# Redesigning a minibinder against a bacterial RNase III domain

The target is an RNase III domain-containing protein from Bacteria.

Target sequence: MQTEAEVRDLAWVGDAVLGLYAREYILTHPLPGQFSRHELYEQMTSNQFLSGLGEPTRMEAQIGQVYRAEGLQAAFAHIEQQILPLFQKQVQKGMRANRGKK

Starting binder, 84 residues: SEEALLSDREFREFLEEFKRMAQAEEPDLNKIYALLMEYVFEMSLEQRRALRRMIAEDLPPELAKDFLKFIAFLEYMEAVFAGQ

This is the structural model for those sequences.
Amino acid sequence: MQTEAEVRDLAWVGDAVLGLYAREYILTHPLPGQFSRHELYEQMTSNQFLSGLGEPTRMEAQIGQVYRAEGLQAAFAHIEQQILPLFQKQVQKGMRANRGKK
Amino acid sequence: SEEALLSDREFREFLEEFKRMAQAEEPDLNKIYALLMEYVFEMSLEQRRALRRMIAEDLPPELAKDFLKFIAFLEYMEAVFAGQ
């Protein structure tokens, strides 16, 4: 079982990994006309967004843990496989969701 | 599915609660953003237009700007994931 201090340390590392993921995402996707790069980055890494998906510190600690144990690409895979699907579930719950992924 | 859509009653209840929370003397912004994230994807285009109109017309301009930007962000991410 992790201590509170260990969770905070892992979250500190995970925050940087999430930030790198977000920056790479922004460089590889069209920038919406309403957002500068900085504004979109702020939204993607914001507590406002993350708290809608789960507990931000815990989520970042999990990213940090995967990074420390398995490296950067595994941490990016964790974001894509464990975090982003939480958002996708919320989208699919709404009127616009196609029934399941195809 | 139709079961995921907000009814007119549910939407009115959401608007009343959102407005009440946003107009509080010291709004709990984290809770308000969480409420937006919970419901926006279940809103029709007409409901989203009504929500944006209420935000723009009834809330302090600085707060309204932040909420409208967050809704636009959610819609951008929704579009990214809707094609999957």

The structures and binding effects described here are all computed, not measured, and any of them could be wrong.

## Round 1: L74F/M77I

This round made two replacements in the binder's helix 4, L74F and M77I. Computed binding went down sharply, so the starting design remained the current lead. L74 had only grazed the target's F49 and F87, while F74 packed firmly on F87. I77 kept the contact with F87 that M77 had made. Elsewhere, the binder's E42 gained a salt bridge with the target's K93, and K69 lost its packing on F35. Most of these changes look favorable, so the contacts do not explain the size of the drop.

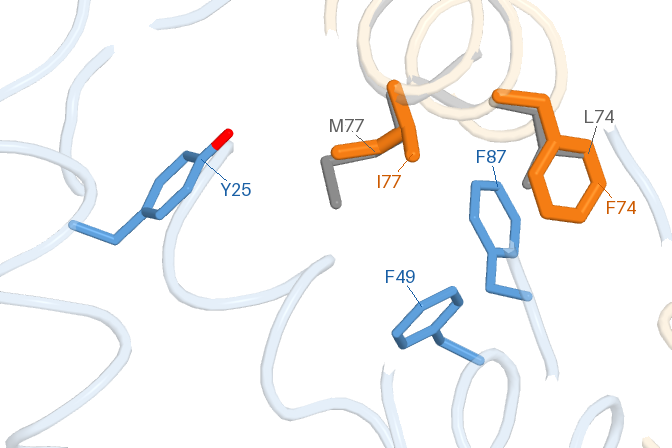
Close-up of L74F/M77I, with the old side chains in gray, the new ones in orange and the target's Y25, F49 and F87 in blue. Throughout, dashed lines are the polar contacts of just the one model drawn; a bond that most other predictions lack is treated as absent in the text.

## Round 2: S1M/E42D/F73R

Here S1M changed the binder's first residue, E42D shortened an acidic side chain in helix 2, and F73R put a positive charge in helix 4. Computed binding dropped a long way, and the lead was unchanged. In the lead, F73 was packed among the target's F35, L40, Q43, M44 and F49, E42 lay against G94, and S1 made only slight contact with R99. The model could not place the variant reliably, so its new contacts cannot be read. A likely problem is arginine's charge in a largely hydrophobic pocket, though the three replacements were not separated.

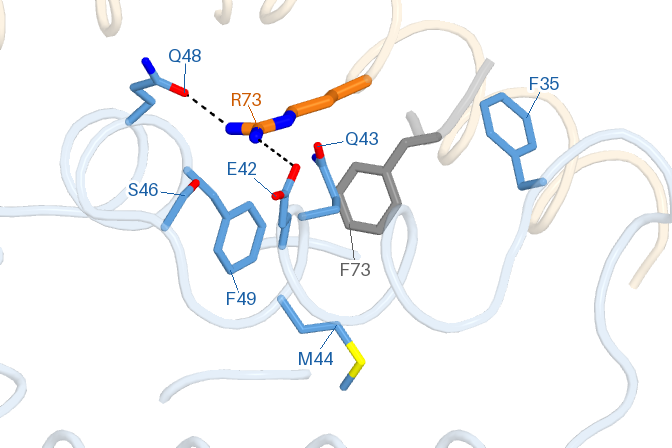
Close-up of F73R, with the target's F35, E42, Q43, M44, S46, Q48 and F49.

## Round 3: F73Y/Y76M/M77I

Three helix 4 residues changed together: F73Y, Y76M and M77I. The result was another large fall in computed binding, and the lead stayed in place. F73 filled the pocket described above, Y76 packed on the target's P32 and L40, and M77 sat on F87. No trustworthy pose came back for the variant. Tyrosine keeps the aromatic ring but adds a polar hydroxyl, which may suit the pocket around F73 poorly. The changes at 76 and 77 could equally have contributed.

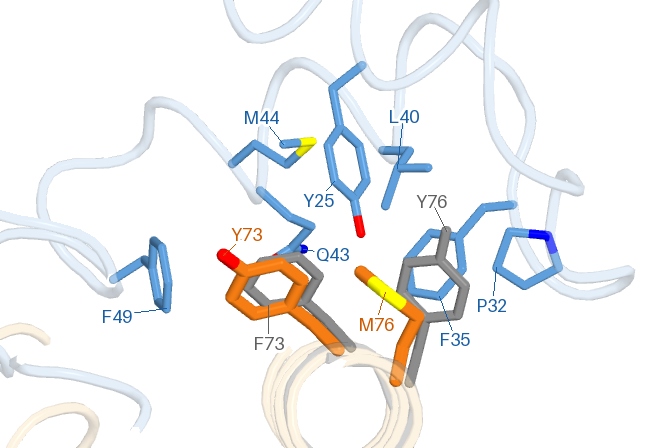
Close-up of F73Y/Y76M, the variant laid onto the earlier design's pose, with the target's Y25, P32, F35, L40, Q43, M44 and F49.

## Round 4: Y33K/F73L

Y33K in helix 2 was paired with F73L in helix 4. Computed binding went down, less steeply than in the earlier rounds, and the lead did not change. K33 still packed on the target's Q48, as Y33 had. L73 kept Q43 and F49 but lost F35, L40 and M44, probably because leucine is smaller than phenylalanine and has no ring. Some neighbors made up ground: A72 reached Q34, L74 packed on F87 and M77 on F49. F70, however, lost its contact with Q48.

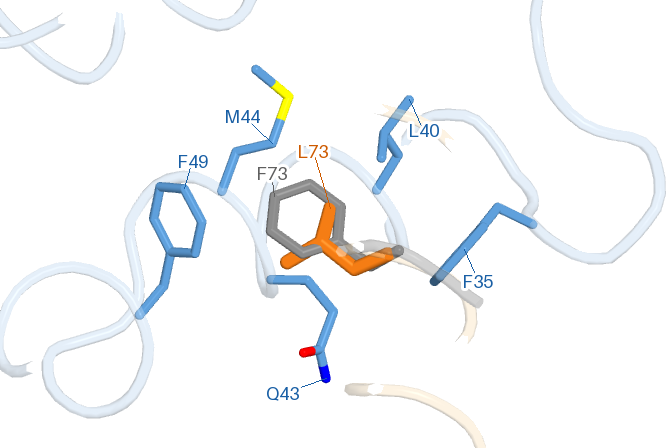
Close-up of F73L, with the target's F35, L40, Q43, M44 and F49.

## Round 5: D8E/M37K/F70D

The replacements were D8E in helix 1, M37K in helix 2 and F70D in helix 4. Computed binding declined, and the current lead was kept. D8 had no steady contact with the target, and neither did E8. M37 had packed on the target's F49, G52, L53 and F87; K37 gave that up for a single hydrogen bond to the backbone of F49. F70 had packed on Q48 and F49, while D70 only brushed Q43. Trading two hydrophobic side chains for charged ones probably cost more packing than the hydrogen bond returned. The binder also shifted on the target, which blurs the comparison.

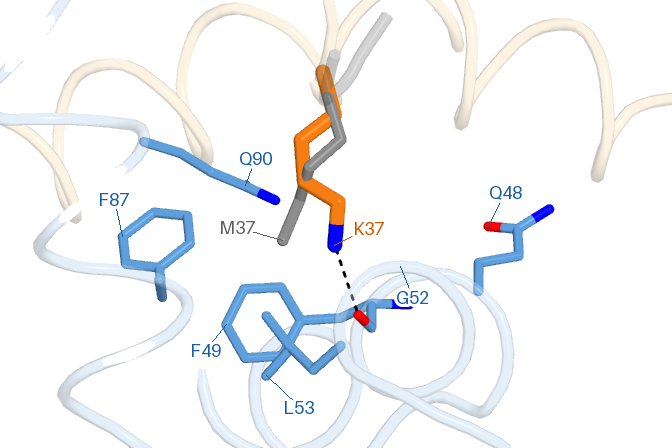
Close-up of M37K, with the target's Q48, F49, G52, L53, F87 and Q90.

## Round 6: A4S/K69Y

A4S, in the loop near the start of the binder, came with K69Y in helix 4. Computed binding fell, and the lead held. Position 4 had no steady contact before or after. K69 had packed on the target's F35 and formed a salt bridge with E39, whereas Y69 touched F35, E39 and Q43 only lightly. Tyrosine has no positive charge to pair with E39, which is the likeliest reason for the loss. A new contact between the binder's A82 and the target's M95 did not make up for it.

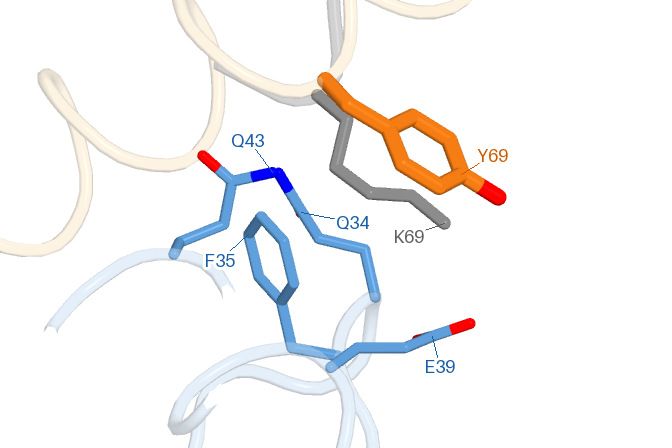
Close-up of K69Y, with the target's Q34, F35, E39 and Q43.

## Round 7: Y33F/F41Y/F73L

Y33F and F41Y, both in helix 2, were combined with F73L in helix 4. Computed binding went down by a large margin, leaving the lead as it was. In the lead, Y33 packed on the target's Q48, F41 on F87, Q90 and V91, and F73 in its pocket of F35, L40, Q43, M44 and F49. The variant had no dependable pose, so there are no new contacts to compare. The first two replacements only remove or add a hydroxyl, while F73L shrinks a central side chain, but this round cannot say which one mattered.

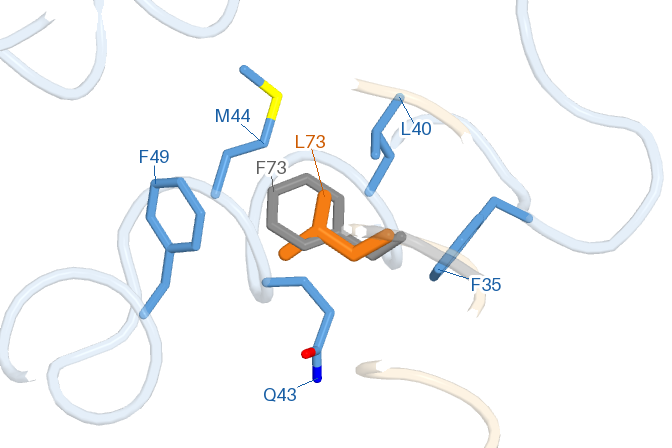
Close-up of F73L from the triple replacement, with the target's F35, L40, Q43, M44 and F49.

## Round 8: K69D/F70R

Two neighbors in helix 4 changed, K69D and F70R. Computed binding dropped, and the lead was retained. D69 made a hydrogen bond to the target's Q34 but lost both the packing on F35 and the salt bridge with E39. R70 formed hydrogen bonds to Q43 and S46 in place of F70's packing on Q48 and F49. A negative charge at 69 would be expected to repel E39, and the new hydrogen bonds evidently did not compensate in the prediction.

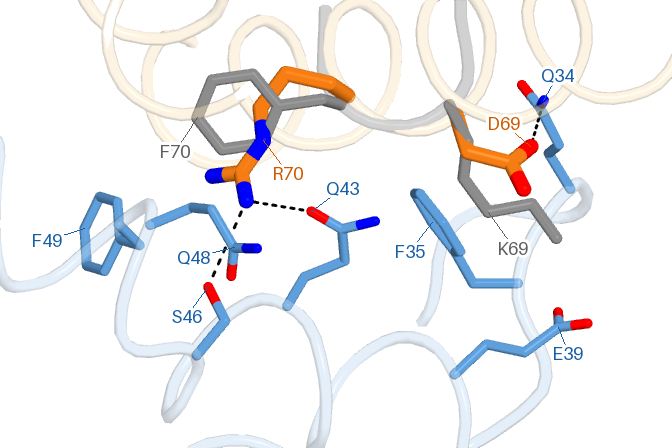
Close-up of K69D/F70R, with the target's Q34, F35, E39, Q43, S46, Q48 and F49.

## Round 9: M37Q/A72Q

This round placed a glutamine in each of two helices: M37Q in helix 2 and A72Q in helix 4. Computed binding went up, and the double variant became the current lead. Q37 stayed packed on the target's F49 and G52 and added hydrogen bonds to the backbone of F49 and to Q90. Glutamine is polar but uncharged, which may be why it could combine hydrogen bonding with packing where K37 had not. Q72 packed on F35, as A72 had. K69 also gained a hydrogen bond to the backbone of Q34, and L74 now packed on F49. The two glutamines were not tested apart.

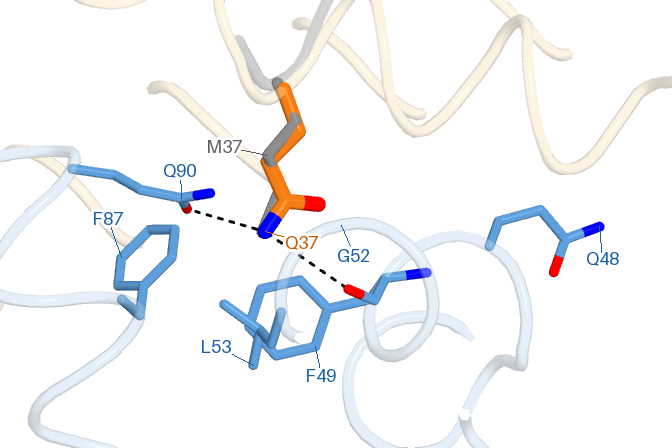
Close-up of M37Q, with the target's Q48, F49, G52, L53, F87 and Q90.

## Round 10: V40F/K69R

V40F in helix 2 was joined by K69R in helix 4. Computed binding rose again, and this variant took over as the current lead. R69 repeated every contact of K69: packing on the target's F35, the salt bridge with E39 and the hydrogen bond to the backbone of Q34. Both side chains are positively charged, which fits that continuity. F40 had no steady contact with the target, just like V40. Elsewhere, the binder's N30 gained packing on S51, while L74 lost F49. These contacts do not show where the gain came from.

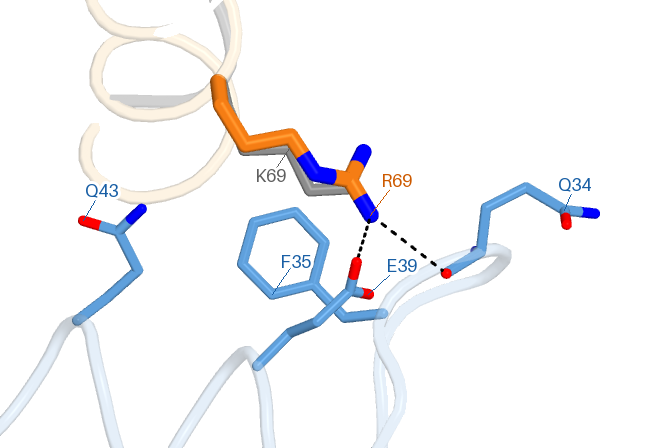
Close-up of K69R, with the target's Q34, F35, E39 and Q43.

## Round 11: R69Y/F70T

R69Y and F70T altered adjacent residues in helix 4. Computed binding went down steeply, and the lead from round 10 stood. Y69 packed on the target's F35, E39 and Q43 but lost the salt bridge with E39 and the hydrogen bond to the backbone of Q34. T70 only skimmed Q43 and Q48, where F70 had packed on Q48 and F49; threonine is probably too small to fill that space. The disturbance spread, with F73 losing F35 and Q37 exchanging F49 for F87.

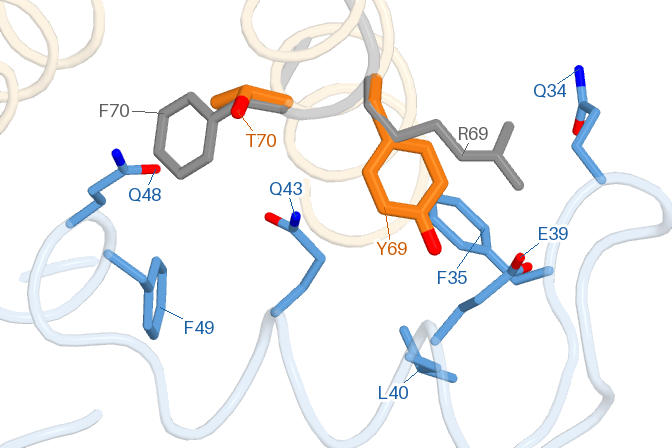
Close-up of R69Y/F70T, with the target's Q34, F35, E39, L40, Q43, Q48 and F49.

## Round 12: L5F/Y33R/F73L

The three replacements were L5F in the first loop, Y33R in helix 2 and F73L in helix 4. The computed result was a large loss of binding, and the lead remained. L5 had made slight contact with the target's R96, Y33 had packed on Q48, and F73 had filled its usual pocket. The model found no convincing placement for the variant, so the separate effects stay hidden. Leucine's smaller size at 73 is one plausible contributor.

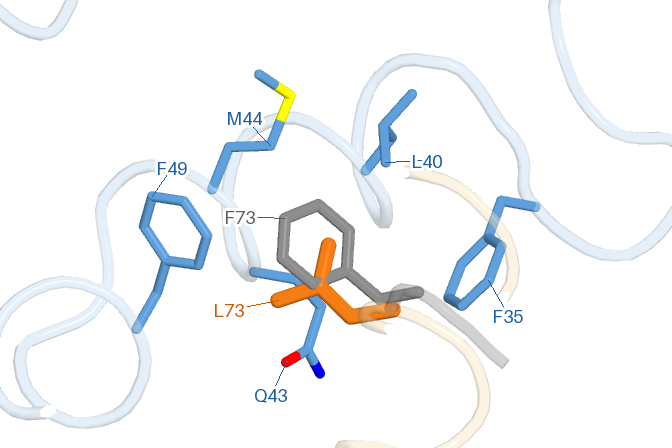
Close-up of F73L alongside L5F/Y33R, with the target's F35, L40, Q43, M44 and F49.

## Round 13: L5D/E38D/F73L

L5D in the first loop, E38D in helix 2 and F73L in helix 4 were made together. Computed binding sank well below the lead, which was kept. This time the contacts could be read. D5 packed on the target's A97, and D38 lightly touched Q90, where E38 had no steady contact. L73 again held only Q43 and F49, missing F35, L40 and M44, as expected of a smaller side chain. L74 gained F49 and M77 gained M44, but N30 lost S51.

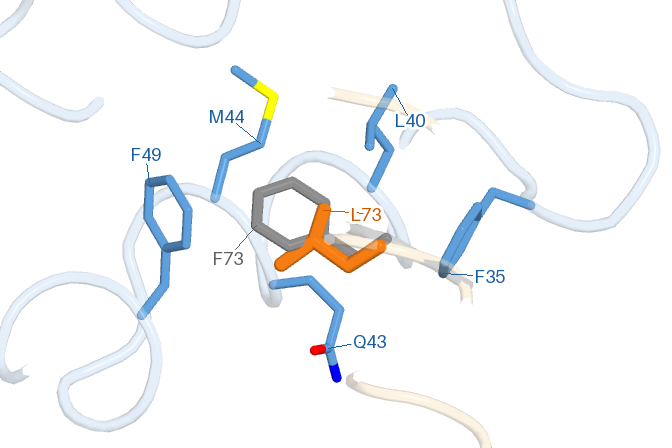
Close-up of F73L alongside L5D/E38D, with the target's F35, L40, Q43, M44 and F49.

## Round 14: L45E/R48E/V80Q

L45E and R48E put two acidic residues in helix 3, and V80Q added a polar one in helix 4. Computed binding went up, and the triple variant became the new current lead. Positions 45 and 48 had no steady contact with the target before or after, so the contacts cannot show what they contributed. V80 had only grazed the target's Y25 and H29, while Q80 packed on Y25, perhaps because glutamine is longer. L74 also regained its packing on F49.

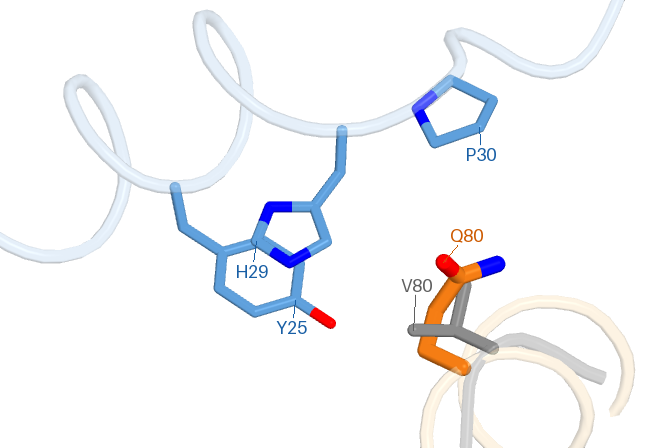
Close-up of V80Q, with the target's Y25, H29 and P30.

## Round 15: E2M/F70S/Y76F

E2M sat in the first loop, with F70S and Y76F in helix 4. Computed binding fell heavily, and the round 14 design stayed in the lead. M2 had no steady contact, like E2. S70 barely met the target's Q43 and lost the packing on Q48 and F49. F76 still packed on P32 and L40, but without tyrosine's hydroxyl it lost the hydrogen bond to the backbone of P30. L74 also lost F49, and F81 exchanged L84 for V91. The losses at 70 and 76 cannot be weighed separately.

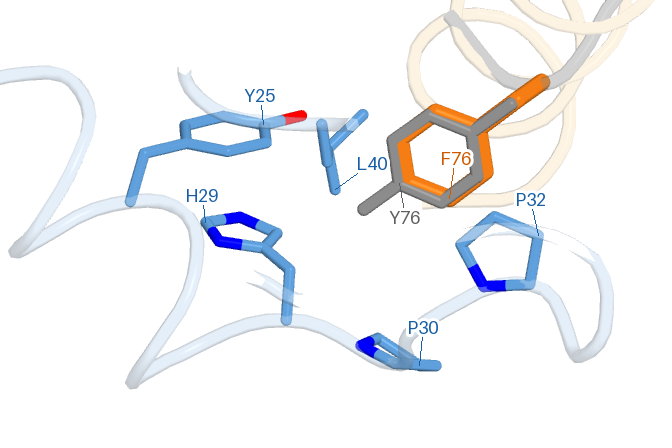
Close-up of Y76F, with the target's Y25, H29, P30, P32 and L40.

## Round 16: A4S/A82L

A4S in the first loop was paired with A82L near the end of helix 4. Computed binding was essentially level with the lead, so the variant was not carried forward. S4 made a faint contact with the target's A97. L82 kept A82's packing on M95 and added V91, as a larger hydrophobic side chain plausibly would. That extra contact brought no predicted benefit.

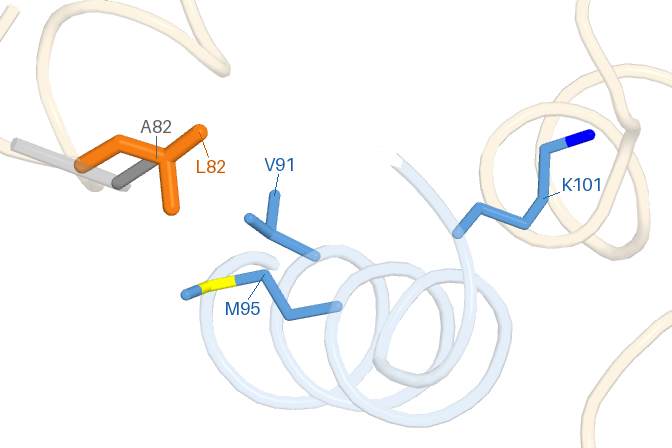
Close-up of A82L, with the target's V91, M95 and K101.

## Round 17: R69Y/F73S/F81M

R69Y, F73S and F81M all fell in helix 4. Computed binding plunged, and the lead was not replaced. In the lead, R69 paired with the target's E39, F73 filled its pocket, and F81 packed on L84, F87 and Q88. The variant could not be placed with confidence, so its contacts are unknown. Serine is small and polar, a poor expected substitute for F73, but all three positions may have played a part.

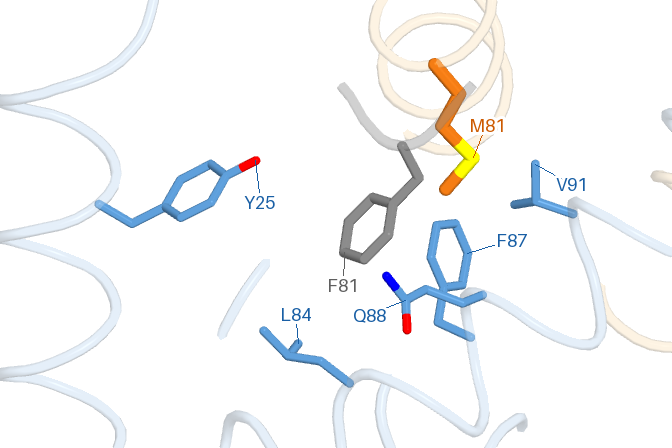
Close-up of F81M, the variant laid onto the earlier design's pose, with the target's Y25, L84, F87, Q88 and V91.

## The overall best design

The best design overall was the one from round 14. It carries M37Q, V40F, L45E, R48E, K69R, A72Q and V80Q, and its computed binding is far above that of the starting design.

Best binder: SEEALLSDREFREFLEEFKRMAQAEEPDLNKIYALLQEYFFEMSEEQERALRRMIAEDLPPELAKDFLRFIQFLEYMEAQFAGQ

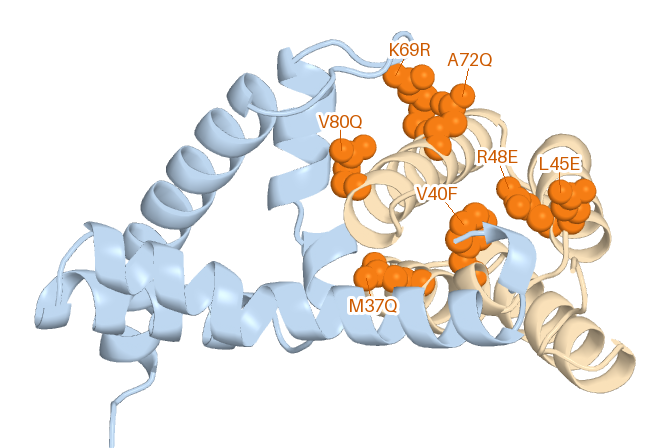
The whole final complex, with the target in pale blue, the binder in pale orange and the side chains that differ from the start as orange spheres.

## What this target wants from a binder

The predictions favor a large hydrophobic aromatic side chain at binder position 73, facing the target's F35, L40, Q43, M44 and F49. Arginine, tyrosine, leucine and serine all appeared there in variants that lost computed binding. Each had company, so the pattern is suggestive rather than proven. Position 70 looks similar: phenylalanine packs on Q48 and F49, and every variant with aspartate, arginine, threonine or serine there did worse, again alongside other changes.

Position 69 favors a positive charge beside the target's E39. Lysine and arginine both form the salt bridge, while the variants with tyrosine or aspartate declined. The clearest hint is K69Y, whose only partner, A4S, had no steady contact and later appeared in a variant that matched its lead.

At position 37, the predictions favor a side chain that can hydrogen bond without giving up its packing on F49 and G52. Glutamine did both; lysine kept only a hydrogen bond, in a variant whose pose also shifted. Glutamine at 72 and 80 also belongs to the best design, packing on F35 and Y25, but neither was tested alone.

Y76 is worth keeping for its packing on P32 and L40 and its hydrogen bond to the backbone of P30. F41 and F81 supply further aromatic packing around F87. The evidence on these three is thinner, because every change to them came with others.

What the predictions advise against is placing charged or small polar side chains at 70 and 73, or removing the positive charge at 69. They also caution against counting contacts: round 1 gained several and fell sharply, and the larger side chain at 82 gained one for no benefit. Finally, V40F, L45E and R48E came along with improvements without steadily touching the target, so their value remains open.